Scientist: The target is an NTP pyrophosphohydrolase MazG-like domain-containing protein: MKDLTTQIKKWAVDRNLHTADPNKQMLKLIEEVGELAQGMAKNNSKQIIDSIGDVYVVLVILSEQLGLNIEECVELAYQEIKDRKGKMINGVFVKEDDLK

The starting nanobody, numbered sequentially, is: QVQLVESGGGLVRTGGSLRLSCAASGSISSSYSFKWYRQAPGLQREWIATIARFGIIVYASSVEGRFTGSRENEETVYLYLNNLEPEDTAVYYCEVYVHATLETYWGQGTQVTVSS

A model of the two together, with the target as the first chain:
């Protein structure tokens, strides 16, 4: 299976998007999160699926613009949470430290 | 093709400081991201810092607060090693990631030895 993240990076490099202003890319991220929220509020399954994908594409490009690698960002995030303990309370995960 | 030269290693006493440098040469028009690793004898290579763009620097917990990264320009980065302890003895390596090509290059390493 091809690495879609690598293909997105190549697509961005071909268009010089990786050198563009990360502040404008951040605005695009907010737009796509807003579209995801709208899809969820309206129960629009196609909009939800498309917006989740678009958020990821935006994050890949933003990471490259900042001189980061999205896979490494995700690895660091996972290492922080992999042993985190807590409980589901009223449909929300509450960290053990917050359970007092 | 990109070549890396690390420098600044040496012998220091416990509590001492060093400045390591890493310089990339080759394509000047490319965006570069740098990482520092170290490898002590008999151990696996350990990631210690990432130096990205716009002042974004991330450290491993093992060195946070003692080591400071900085970027002089697109092609040169530093790693300041402060309050060195004998366990910091290692070969320190620079890695460069070339965003235009998605390629990774390694330097030859620079030895840091911390004595009591």

All structures and binding outcomes here are predictions, not measurements.

The first round changes the binder's F to L at position 54, I to L at 56 and A to W at 100. F54 contacts target P22 and L66, I56 contacts L66 and L68, and A100 grazes V13 and H18. Should this keep, gain or lose binding?

Colleague: It likely loses a great deal, and no reliable pose emerges. Leucines may fit that hydrophobic patch poorly, or tryptophan may be too bulky.

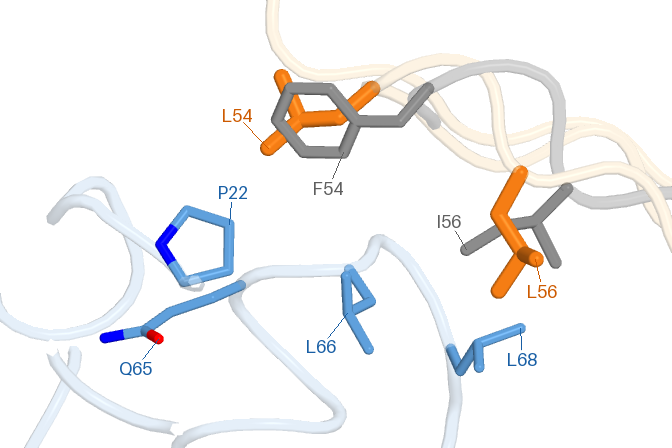
Binder replacements L54 and L56 (orange, old side chains gray) appear with target P22, L66 and L68 (blue). Each close-up shows one of several predicted models, with close polar atoms joined by dashes; only those that persist from model to model count as bonds in the text.

Scientist: Next come S to N at position 33, R to Y at 53 and I to H at 56. S33 hydrogen-bonds to the target backbone at G67, and R53 at Q65 and L66. True or false: predicted binding falls below the baseline, our best design so far?

Colleague: True, far below, with no dependable pose. Polar histidine may suit the target's leucines badly.

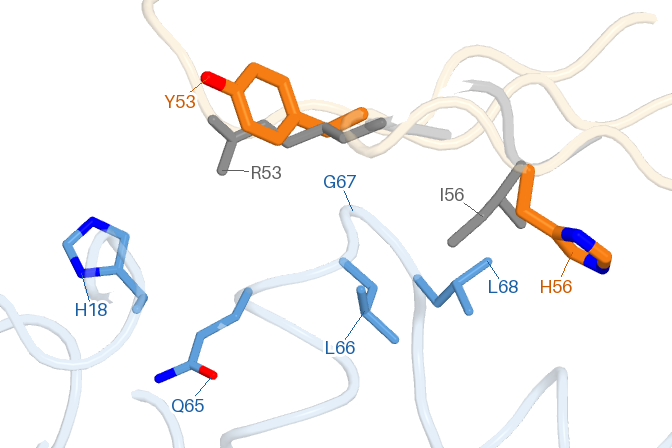
Binder Y53 and H56 are overlaid on the earlier pose, by target Q65 through L68.

Scientist: Do S to D at position 33, I to V at 56 and Y to F at 97 make a stronger partner? Y97 only brushes target K9 and E64.

Colleague: No, a much weaker one is predicted, with its placement uncertain. Aspartate's charge may be unwelcome against the target backbone.

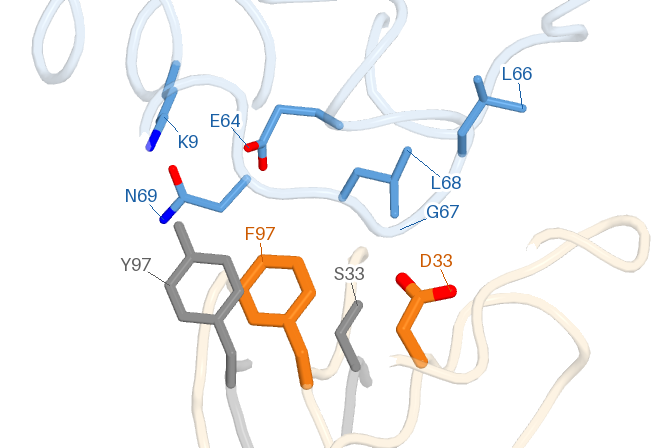
Binder D33 and F97 appear with target K9, E64 and G67.

Scientist: What is expected from R to F at position 53, T to I at 101 and L to I at 102? R53 rests on target L66 and G67, L102 on K9 and K10, and T101 has no lasting contact.

Colleague: A large gain, making this the baseline. F53 keeps the backbone bond to target L66 and trades the Q65 hydrogen bond for packing. I102 also reaches target V13, while I101 stays clear. Better nonpolar packing may explain it, though no replacement is isolated.

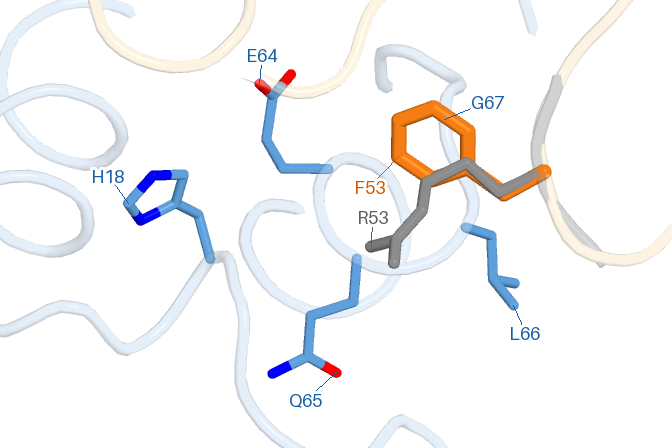
R to F at binder position 53 appears with target Q65, L66 and G67.

Scientist: Now take F to W at position 53, F to L at 54 and A to L at 100. Both phenylalanines lie against target L66. Is it true that binding suffers?

Colleague: Yes, severely in the prediction, which settles on no pose. The phenylalanine pair may have a shape that is hard to replace.

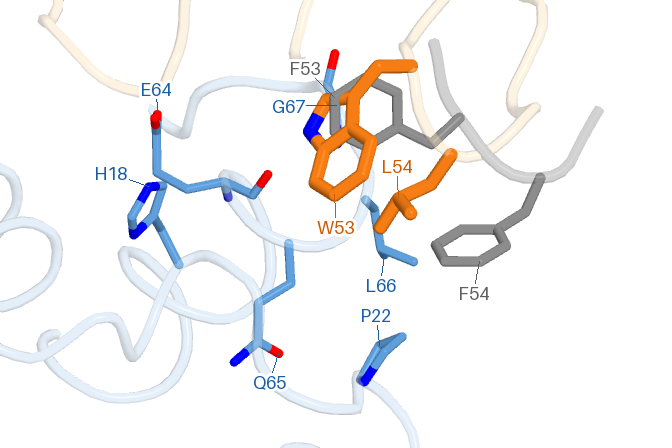
Binder W53 and L54 are overlaid on the earlier pose, by target P22 and L66.

Scientist: Would F to L at position 53, H to F at 99 and A to H at 100 give a stronger partner? H99 hydrogen-bonds to target E64.

Colleague: No, a far weaker one is expected, without a trustworthy pose. Phenylalanine cannot make that hydrogen bond, which may contribute.

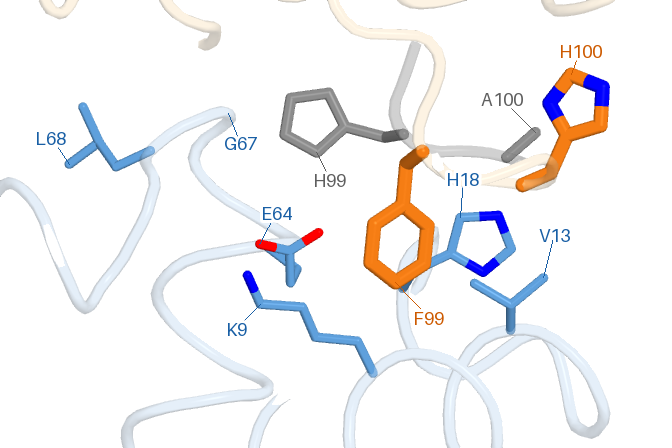
Binder F99 and H100 appear with target V13, H18 and E64.

Scientist: Do S to Q at position 33, F to M at 53 and F to Y at 54 keep, gain or lose binding? The originals cover target P22 and Q65 through G67.

Colleague: They likely lose much of it. Q33 keeps the bond to target G67 and adds L68, and Y54 retains the old contacts, but M53 misses Q65. Binder W47 and Y97 also stop packing against target L76 and E64, suggesting a disturbed overall fit.

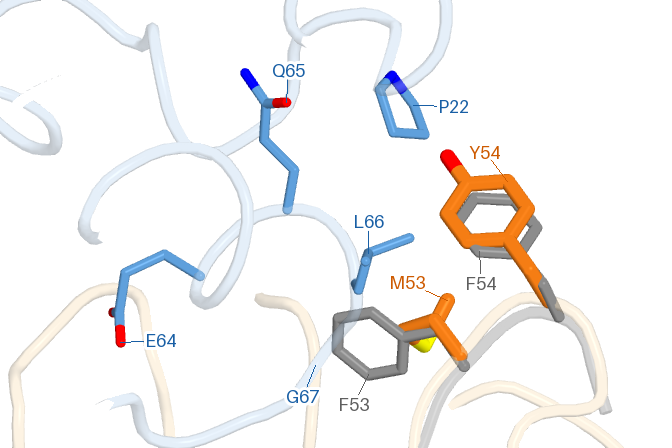
Binder M53 and Y54 appear with target P22, Q65 and L66.

Scientist: Consider I to S at position 28, which has no regular contact, with F to R at 53 and I to L at 102, which touch target Q65 and V13 respectively. True or false: binding worsens?

Colleague: True, the predicted drop is large. R53 again hydrogen-bonds to target Q65, but L102 misses V13 and Y97 loses its bond and packing with E64. I101 remains, so the earlier gain probably involves F53, I102 or both.

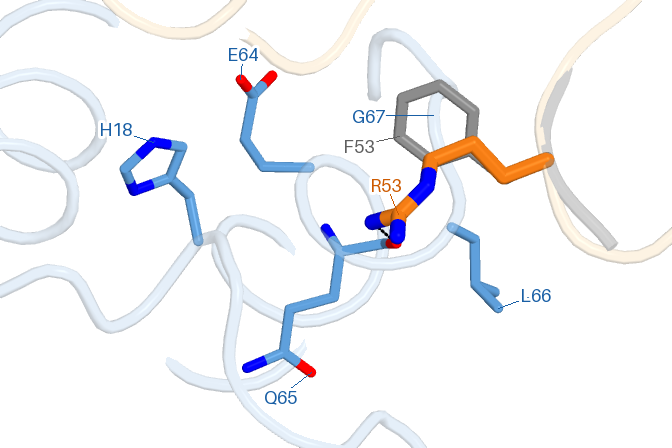
F to R at binder position 53 appears with target Q65, L66 and G67.

Scientist: Is the partner stronger with A to L at position 52, F to P at 54 and A to K at 100? A52 sits against target G67 and L68.

Colleague: No, it is modelled as far weaker, with no clear pose. Leucine may crowd that close approach, and proline may distort the loop.

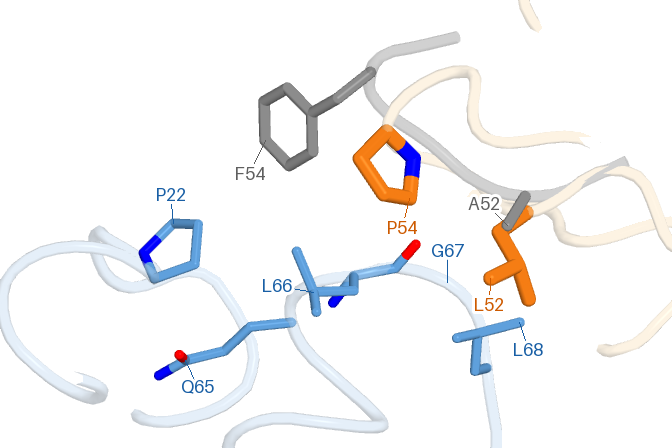
Binder L52 and P54 are overlaid on the earlier pose, by target P22, G67 and L68.

Scientist: How should binding fare with S to Y at position 33, K to R at 35 and F to L at 53? K35 forms a salt bridge with target E72.

Colleague: It likely falls sharply, and the pose is unresolved. Arginine keeps the charge, so tyrosine's bulk beside target G67 is one suspect.

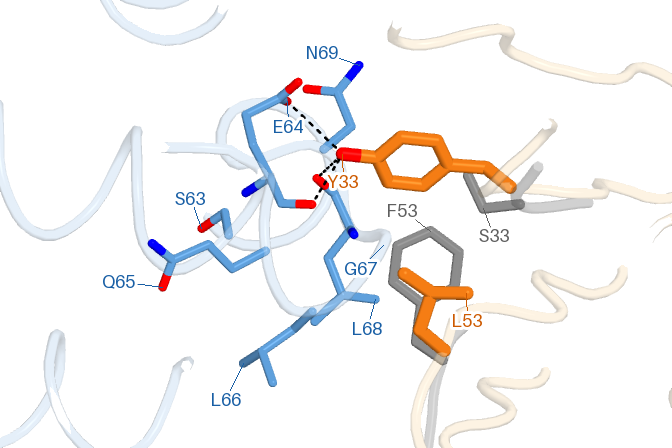
Binder Y33 and L53 appear with target L66, G67 and L68.

Scientist: Take F to I at position 54, I to M at 56 and Y to L at 97. The first two touch target L66, and Y97 hydrogen-bonds to E64. True or false: this trails the baseline?

Colleague: True, by a wide predicted margin, with no reliable placement. Losing two rings and a hydroxyl could cost both packing and bonding.

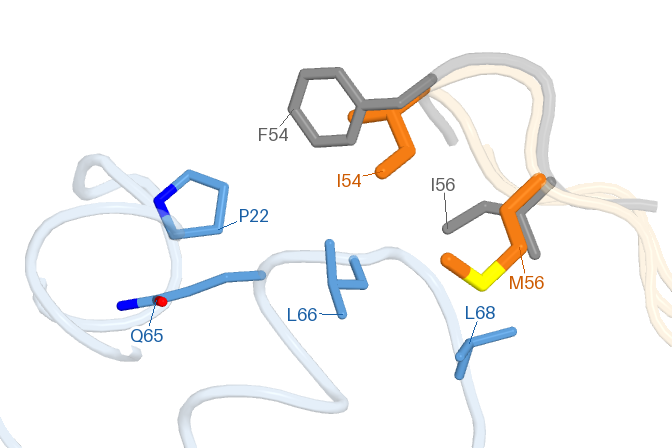
Binder I54 and M56 appear with target P22, L66 and L68.

Scientist: Do F to D at position 53, I to L at 56 and Y to H at 97, again facing target L66 and E64, strengthen the pairing?

Colleague: No, computed binding is much weaker and the pose uncertain. Burying aspartate against a leucine would plausibly be costly.

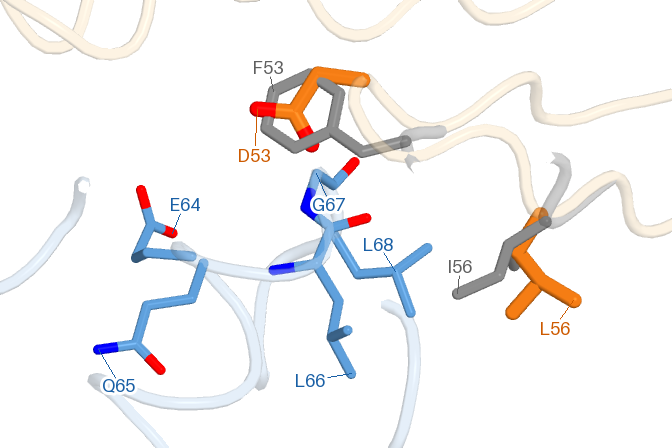
Binder D53 and L56 are overlaid on the earlier pose, by target Q65 through L68.

Scientist: Is binding kept, gained or lost with S to L at position 31, A to S at 100 and T to S at 104? A100 skims target V13 and H18, and the others make no consistent contact.

Colleague: Likely gained, and this becomes the baseline. L31 grazes target H18 and T19, S100 skims the same residues as before, and S104 stays clear. Binder Y97 adds a hydrogen bond to target K9 and packing with N69, while H99 reaches L68. The benefit may be indirect, since the replacements' own contacts hardly explain it.

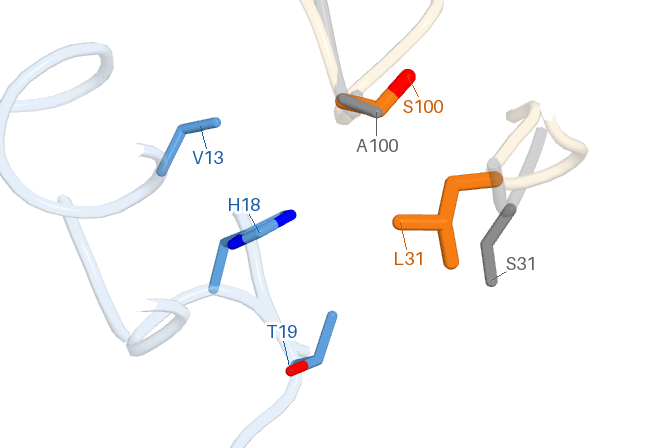
Binder L31 and S100 appear with target V13, H18 and T19.

Scientist: Next are Y to W at position 97, H to Q at 99 and S to Q at 100. Y97 and H99 both bond to target E64. True or false: binding declines?

Colleague: True, steeply in the prediction. The pose shifts, W97 and Q100 make no lasting contact, and Q99 turns to target H18 and T19. Despite new contacts elsewhere, binder F54 leaves target P22 and I102 leaves K9. The E64 bonds may help orient the binder.

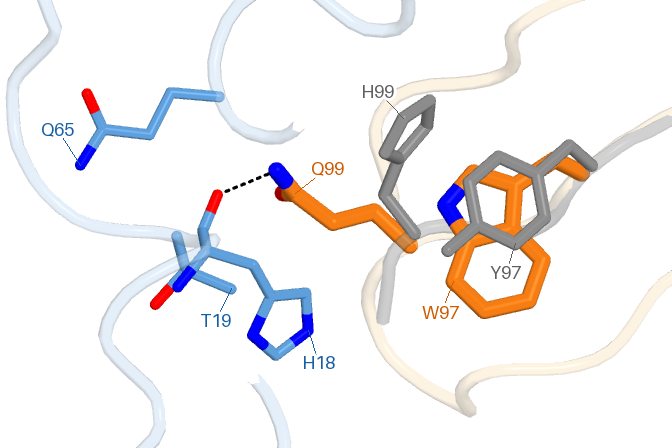
Binder W97 and Q99 appear with target H18, T19 and Q65, with the old binder overlaid on the new pose.

Scientist: Would S to N at position 33, Y to N at 97 and I to D at 102 make a stronger partner? I102 lies along target K9, K10 and V13.

Colleague: No, a far weaker one is predicted, lacking a credible pose. Nonpolar packing may matter more than charge along those lysines, and asparagine may be too short to replace Y97.

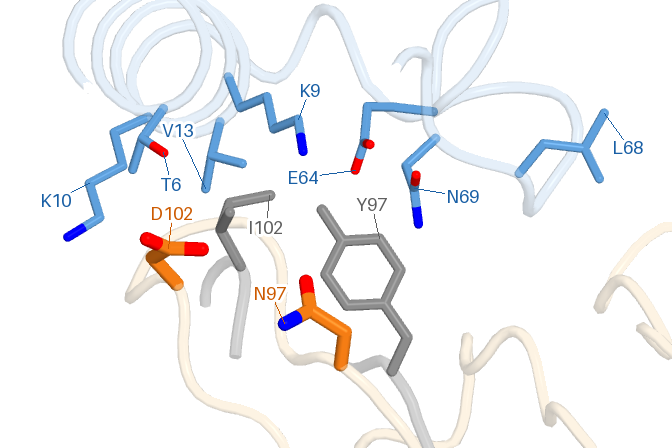
Binder N97 and D102 are overlaid on the earlier pose, by target K9, K10, V13 and E64.

Scientist: What happens to binding with S to A at position 33, I to L at 56 and H to K at 99? The originals contact target G67, L66 and E64 respectively.

Colleague: A heavy loss is expected, with no settled pose. Alanine lacks serine's hydroxyl, and lysine may not reproduce histidine's packing.

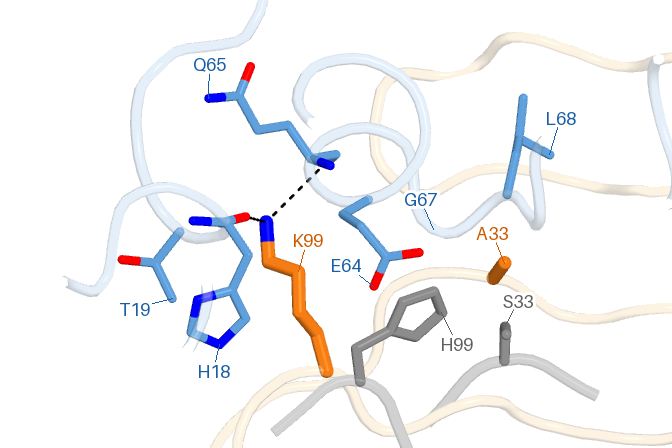
Binder A33 and K99 appear with target E64, G67 and L68.

Scientist: Consider L to I at position 31, F to P at 53 and Y to N at 97. L31 brushes target H18, F53's backbone bonds to L66, and Y97 bonds to K9 and E64. True or false: this binds less well?

Colleague: True, much less well by prediction, and no pose is dependable. Proline lacks an amide hydrogen and may disrupt the backbone pairing.

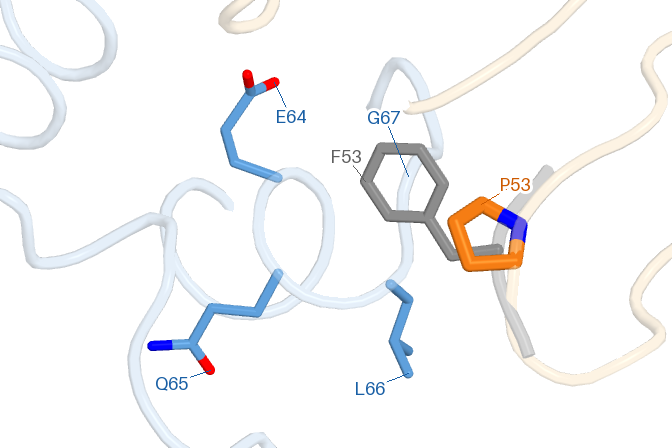
F to P at binder position 53 appears with target Q65, L66 and G67.

Scientist: Which design comes out best overall?

Colleague: The one from round thirteen, predicted to bind far better than the start, with a moderately confident interface. It carries L31, F53, S100, I101, I102 and S104: QVQLVESGGGLVRTGGSLRLSCAASGSISSLYSFKWYRQAPGLQREWIATIAFFGIIVYASSVEGRFTGSRENEETVYLYLNNLEPEDTAVYYCEVYVHSIIESYWGQGTQVTVSS

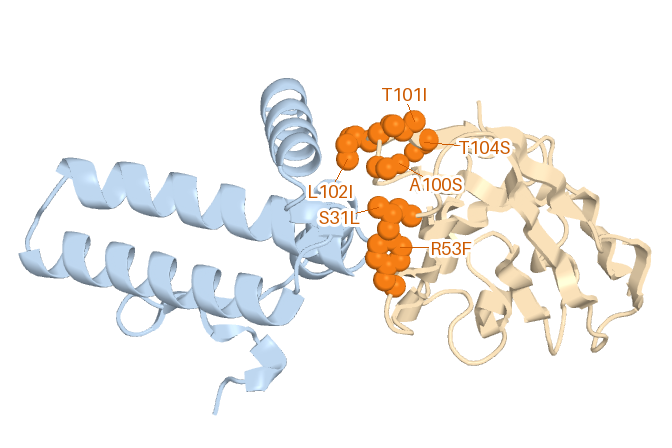
The final complex shows the target in pale blue and the binder in pale orange, with changed side chains as orange spheres.

Scientist: What does this target want from a binder?

Colleague: The predictions favor a close fit around target E64 through L68. That means hydrophobic F53, F54 and I56 around target L66, small S33 and A52 against G67, and hydrogen-bonding rings, Y97 and H99, at E64. On the flanks, nonpolar binder I102 covers target K9, K10 and V13, positive K35 and polar T50 engage E72, and W47 meets L76.

They disfavor bulk at binder positions 33 and 52, proline at 53 or 54, aspartate at 33, 53 or 102, and replacing Y97 or H99. Since replacements always come in threes, each single-position preference remains an inference.